Student: What surface does this minibinder cover on the putative 8-oxo-dGTP diphosphatase YtkD from Clostridia?

The target is: MVKFYDSVDDSLLKFAVIFAMYDGKYIFCKHKQRDTFEIPGGHREENETIDDTAKRELYEETGAVDFEIEPVGVYSVTEKDNFNGAETFGMLYYANIRSFETELHSEIEKIIITDKVPENWTYPTIQPDIFQYVLNYLKKERMI

The 64-residue starting binder is: METTELDLDGITLDEALAIAAAEARRYGRPAQIVVRERDGRPEVELYPDPDAPRPVLIIRLPPR

Backbone model:
Amino acid sequence: MVKFYDSVDDSLLKFAVIFAMYDGKYIFCKHKQRDTFEIPGGHREENETIDDTAKRELYEETGAVDFEIEPVGVYSVTEKDNFNGAETFGMLYYANIRSFETELHSEIEKIIITDKVPENWTYPTIQPDIFQYVLNYLKKERMI
Amino acid sequence: METTELDLDGITLDEALAIAAAEARRYGRPAQIVVRERDGRPEVELYPDPDAPRPVLIIRLPPR
């Protein structure tokens, strides 16, 4: 089950997820080991802020080097009997990318820049909800 | 549909993306741009839609 919040205590934030755009189109990633697409993002590392996580993951998964990025909210996931029903939290970002480095990182097979939301999500019970939430937020704020 | 393949010396990824984006606007539909690597070289591919079996444009970048 996915829930959304304006903010939570920073110590709870374990993931950053970045709704990334280039030239008015959405960006999705395909990892080499999967046949699915996902929104850029990943796990927070030791000694970094959640903002640091977002910038690092955006770079690692898309090659973005010049971009604007800002937080837009928080999501949580509670999985039945996984983690004893514990709620896990991630920070949501919007990024507008202006430039990329030339090479893809070794884990990424390709990135796609598109107007069409994929049907084959890596996390089909989570990422469609996250995507729609951020999209609605951006439209409400007239950011897109 | 024919695939146009360009192998451009000194082109950057950003320049290739700009070319692909400009060409994508001609289709007036949800064109898809793919950035990937093939044979050690980055390339930008333009599909006229996400379900197209082949790109209409491939821009190959120099290896680096």

Tutor: Its second strand pairs with the target strand at Ile111 and Ile113, while its first helix lies over target Tyr22, Phe100 and Thr102. All structures and outcomes here are computed predictions, and none has been confirmed by experiment.

Student: The first trial is A21L+R36Q. Binder Ala21, in the helix, grazes target Asp23, and binder Arg36, in the strand, lies against target Lys110. What happens?

Tutor: Predicted affinity rises, and this becomes the running best. Leu21 rests on target Tyr22 and Asp23, while Gln36 keeps the Lys110 contact. Fuller packing and relief of like-charge repulsion may both help, but their effects cannot be separated.

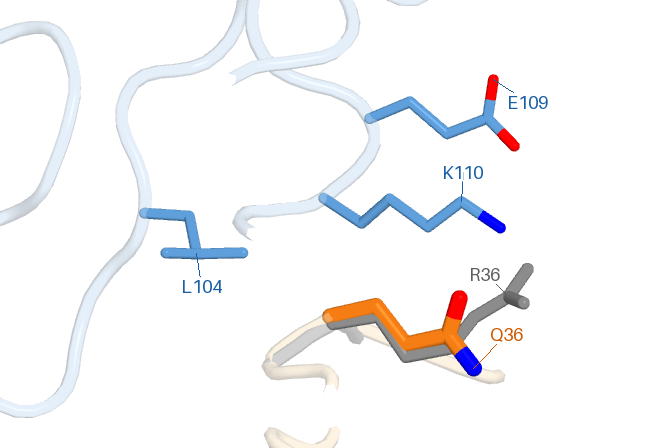
R36Q near target Glu109 and Lys110, with the old side chain gray, the new one orange and target residues blue. In every panel, a dashed line is a polar contact in that particular model; a bond that most other predictions lack is treated as absent in the text.

Student: What about L13R+L17W? In the binder helix, Leu13 touches target Phe100 and Thr102, and Leu17 touches target Tyr22 and Phe100.

Tutor: The pair is inferior to the running best by the score. Arg13 hydrogen-bonds to Thr102, Trp17 trades Tyr22 for Thr102, and binder Asp14 loses its contacts. The larger side chains may displace the helix.

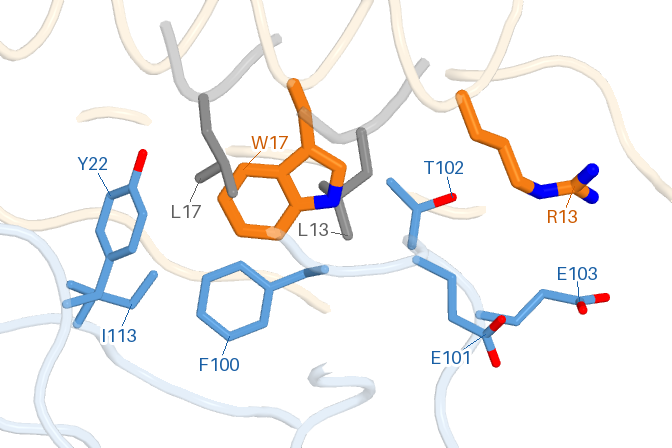
L13R+L17W near target Tyr22, Phe100 and Thr102.

Student: D51Y replaces a binder loop aspartate that forms a salt bridge with target Lys116. How does it fare?

Tutor: The modelled interaction gets weaker. Tyr51 lies against Lys116 and hydrogen-bonds to it, which apparently does not make up for the charge pair.

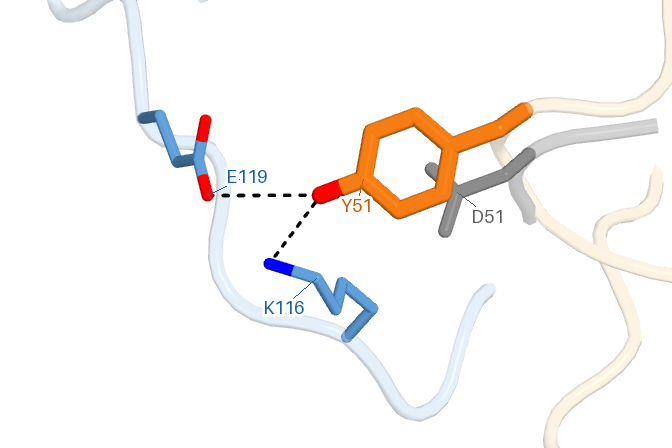
D51Y beside target Lys116 and Glu119.

Student: And R64K? The binder's terminal Arg64 leans on target Glu103 and forms a salt bridge with it.

Tutor: Predicted affinity is about the same, so arginine stays. Lys64 touches Glu103 without the bridge, suggesting that this pairing contributes little.

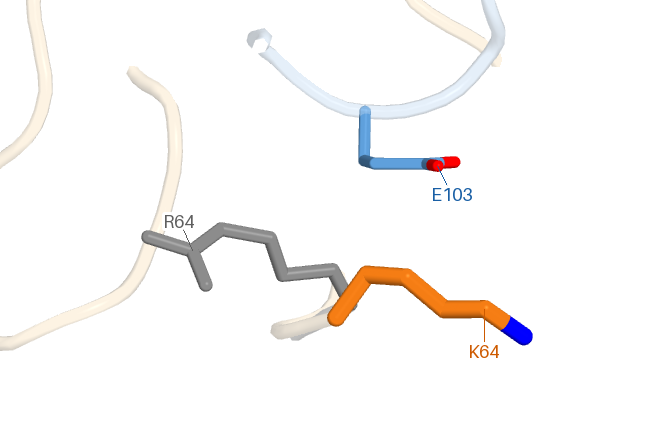
R64K beside target Glu103.

Student: Binder Asp14, in the helix, touches target Ser99 and hydrogen-bonds to the backbone of target Phe100. What does D14L do?

Tutor: Predicted affinity falls sharply, and the binder can no longer be placed reliably. Leucine's side chain cannot form that hydrogen bond, which probably anchors the helix.

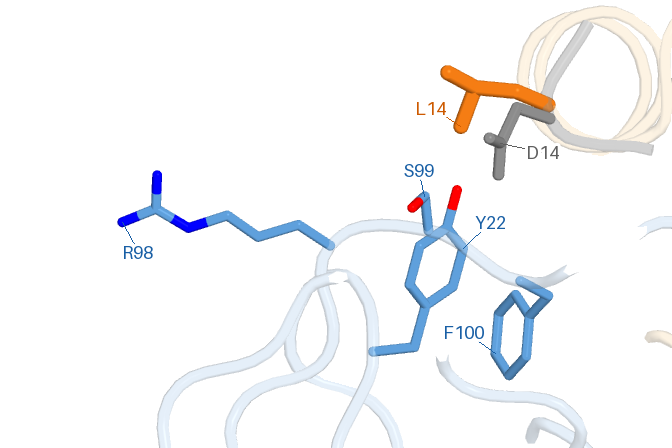
D14L near target Ser99 and Phe100.

Student: V34P alters the binder strand where valine contacts target Lys110 and Ile112. What follows?

Tutor: The design is roughly level by the score, and valine is kept. Pro34 only brushes target Ile111 and Ile112. Gains elsewhere, including binder Leu13 against target Leu104, may offset the lost contacts.

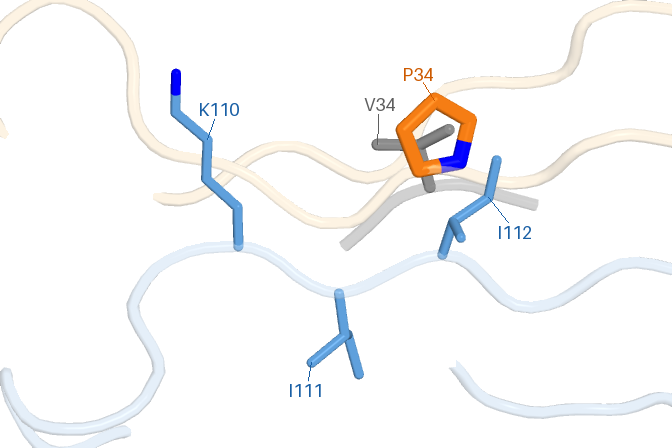
V34P opposite target Lys110, Ile111 and Ile112.

Student: How about L17E, where the binder leucine sits on target Tyr22 and Phe100?

Tutor: The modelled interaction gets much weaker, with no dependable bound arrangement. Burying a charge against these aromatic rings is likely costly.

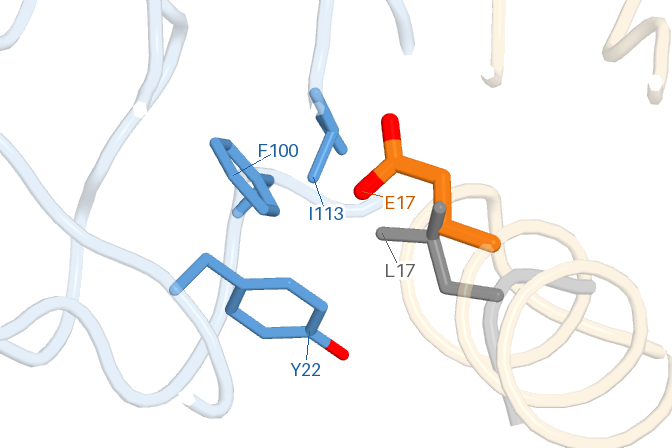
L17E near target Tyr22, Phe100 and Ile113.

Student: D14I+V34Y changes both the aspartate bonded to target Phe100 and the valine against target Lys110 and Ile112. What is the result?

Tutor: Predicted affinity is far lower, and the complex is too uncertain to assign contacts. Losing the hydrogen bond could be enough, as D14L suggests, so the effect of Tyr34 remains unknown.

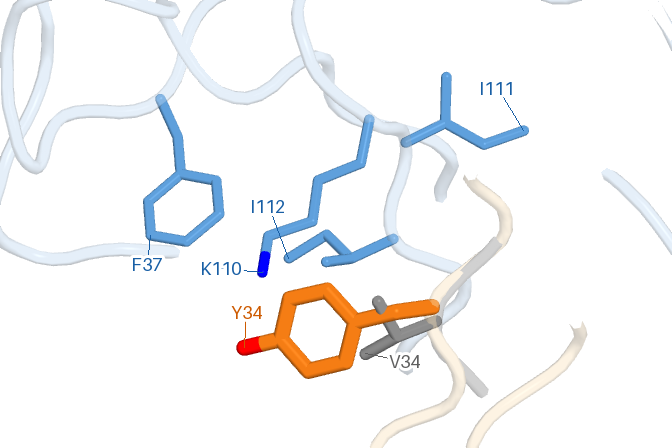
V34Y near target Phe37, Lys110 and Ile112.

Student: Binder Val35 pairs backbone to backbone with target Ile111. What comes of V35A?

Tutor: Predicted affinity falls. Ala35 keeps the hydrogen bond and touches Ile111, so the contacts do not explain the drop. Alanine's lower preference for strands is one possibility.

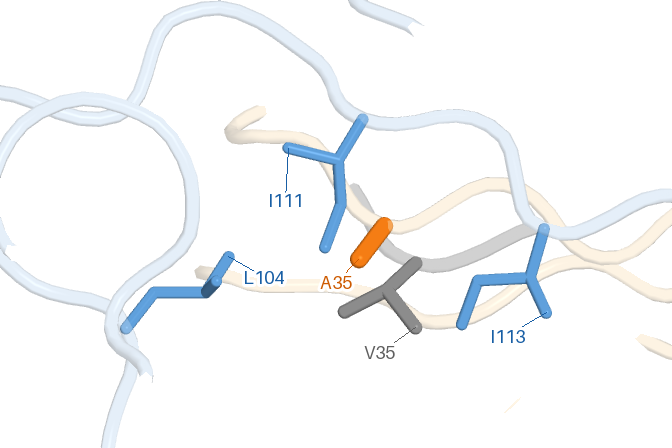
V35A near target Leu104, Ile111 and Ile113.

Student: L17F puts a ring where the binder leucine meets target Tyr22 and Phe100. How does that compare?

Tutor: It is far inferior by the score, and no trustworthy placement emerges. Since glutamate also fares badly, the site seems to need leucine's size and shape as well as its hydrophobicity.

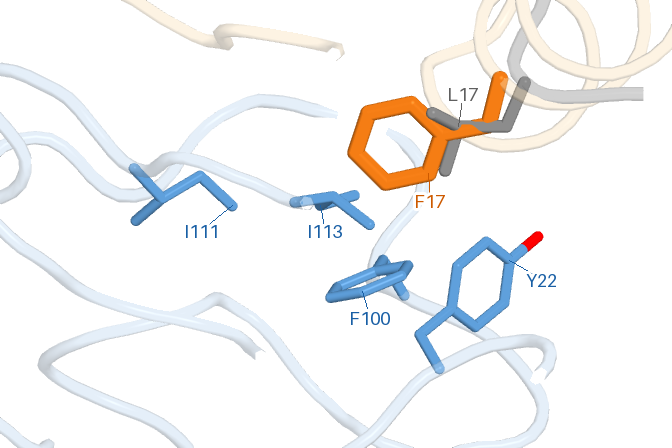
L17F among target Tyr22, Phe100, Ile111 and Ile113.

Student: What of L21N+Q32Y? Binder Leu21 covers target Tyr22 and Asp23. Gln32, in the binder strand, touches target Ile112 and hydrogen-bonds to target Thr114.

Tutor: The modelled interaction weakens. Asn21 exchanges that packing for a hydrogen bond to target Lys25. Tyr32 touches Ile112 and Thr114 without glutamine's hydrogen bond, and binder Asp51 loses its salt bridge. Either substitution could be responsible.

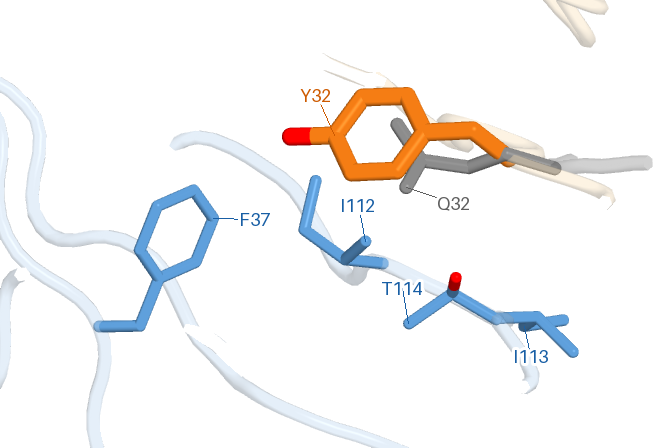
Q32Y near target Ile112 and Thr114.

Student: And D51F, at the loop aspartate paired with target Lys116?

Tutor: Predicted affinity is lower. Phe51 makes no lasting contact with the target. As with tyrosine, removing the negative charge near Lys116 is the likely cost.

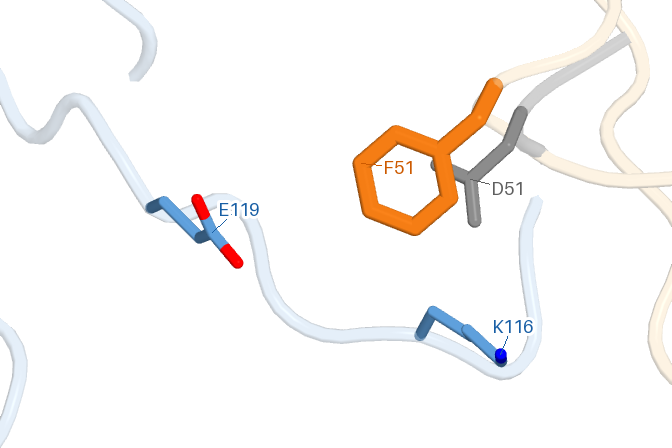
D51F near target Lys116 and Glu119.

Student: Pro42, in the binder's third strand, hardly reaches target Thr102. What does P42L bring?

Tutor: Predicted affinity rises greatly, and Leu42 joins the running best. It nestles against target Thr102, Glu103 and Leu104. Binder Leu13 also gains a backbone hydrogen bond to Thr102, and binder Leu17 reaches target Ile113. The leucine probably fills a gap beside the target loop and helps seat the helix.

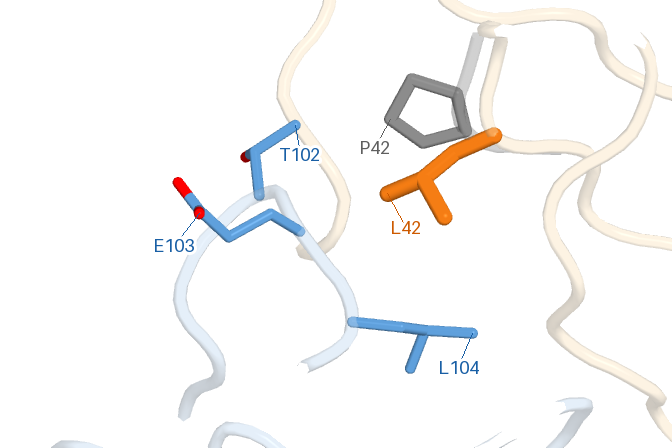
P42L beside target Thr102, Glu103 and Leu104.

Student: D14S+D51Y replaces the aspartates that engage the target's Phe100 backbone and Lys116. Where does that land?

Tutor: It is inferior to the running best by the score. Ser14 preserves the hydrogen bond but loses contact with target Ser99, while Tyr51 hydrogen-bonds to target Lys116 and Glu119. D51Y is unfavorable alone, so serine may not be to blame.

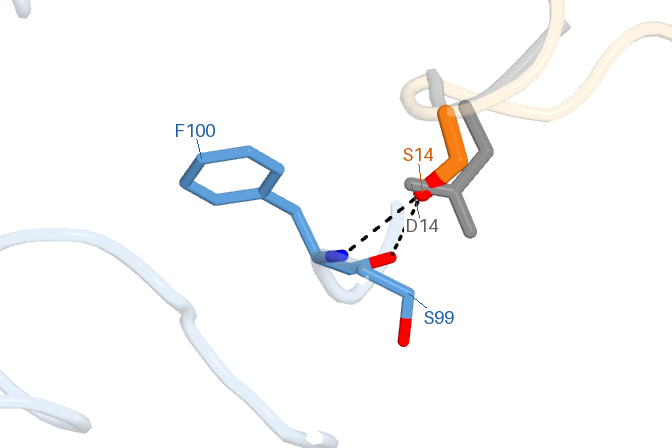
D14S beside target Ser99 and Phe100.

Student: Binder Arg64 now simply rests on target Glu103. What happens with R64N?

Tutor: The modelled interaction is essentially unchanged, and arginine remains. Asn64 skims target Thr102 and Glu103, again suggesting that this terminal side chain matters little.

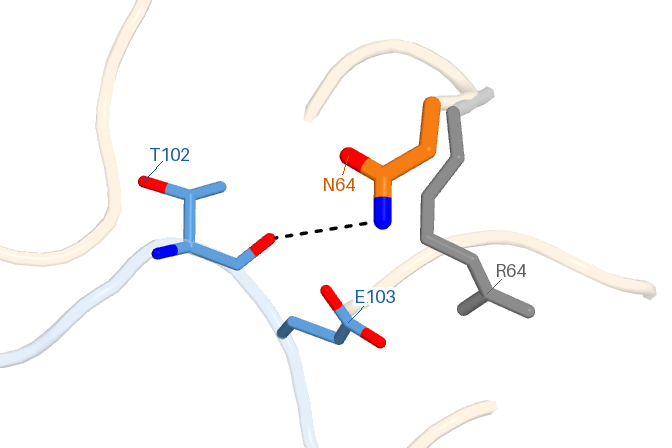
R64N near target Thr102 and Glu103.

Student: L13A shortens the binder leucine lying across target Phe100, Glu101 and Thr102. What is the effect?

Tutor: Predicted affinity holds about steady, so the running best stands. Ala13 touches only Thr102, which binder Leu61 now also reaches. That may compensate, or the broader packing of Leu13 may be dispensable.

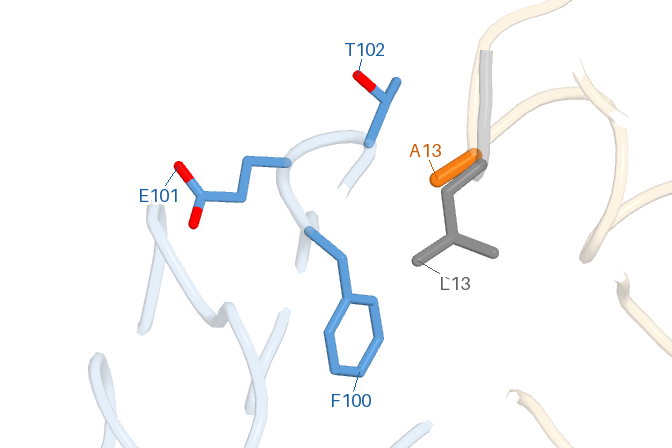
L13A beside target Phe100, Glu101 and Thr102.

Student: Pro30, in a binder loop, makes only glancing contact with target Asp115. How does P30D do?

Tutor: The modelled interaction gets stronger, and the substitution is carried forward. Asp30 takes over the salt bridge to target Lys116 from binder Asp51. Binder Arg29 meets Asp115, while binder Gln32 leaves target Thr114. Position 30 may be a better place from which to offer the lysine a negative charge.

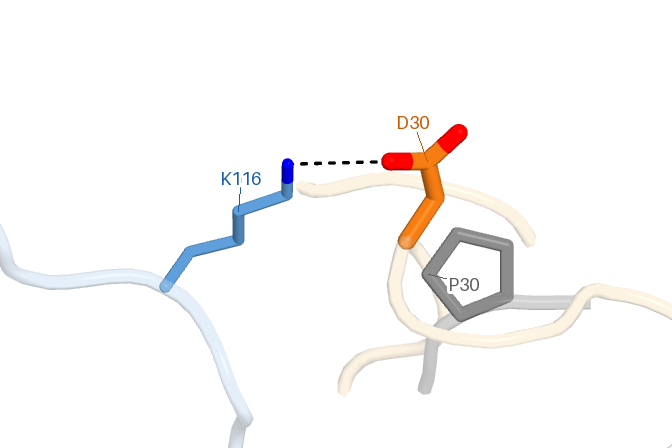
P30D beside target Lys116, with the old binder laid onto the new pose.

Student: E37K reverses a charge in the binder strand, at the fringe of target Leu104 and Glu109. What changes?

Tutor: Predicted affinity is much the same, and glutamate stays. Lys37 forms a salt bridge with target Glu103, perhaps too exposed to water to add much.

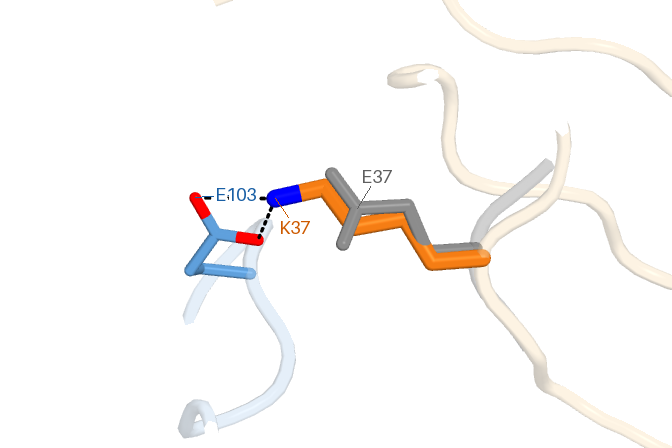
E37K beside target Glu103.

Student: Which design is best overall?

Tutor: The one carrying A21L+P30D+R36Q+P42L, whose predicted affinity is far higher than that of the starting binder.

Its sequence is: METTELDLDGITLDEALAIALAEARRYGRDAQIVVQERDGRLEVELYPDPDAPRPVLIIRLPPR

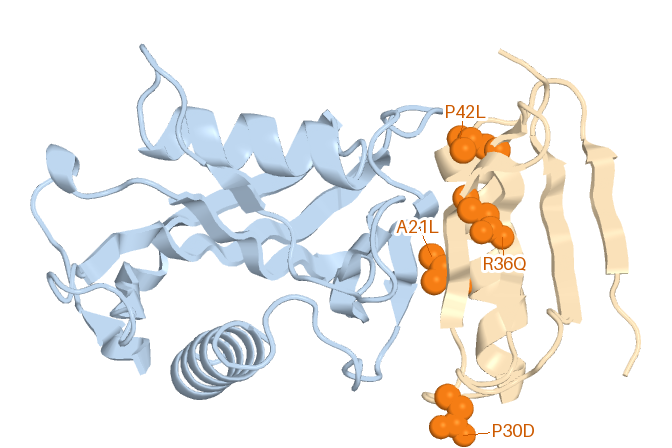
The whole final complex, with the target pale blue, the binder pale orange and side chains that differ from the start as orange spheres.

Student: So what does this target want from a binder?

Tutor: The predictions favor a strand whose Ile33 and Val35 pair with target Ile113 and Ile111, flanked by well-fitted hydrophobic side chains. These are binder Leu17 on target Tyr22 and Phe100, and binder Leu42 against the target loop from Thr102 to Leu104. Binder position 14 appears to need a hydrogen-bonding side chain such as aspartate, and target Lys116 is best met by an acid, notably binder Asp30. Binder Leu21 and neutral Gln36 are favored as a pair.

The predictions argue against hydrophobic residues at binder position 14, an acid or an aromatic ring at 17, alanine at 35, and aromatic replacements for the acid paired with Lys116. Binder positions 13, 34, 37 and 64 tolerate some change, and salt bridges to target Glu103 bring no clear predicted gain.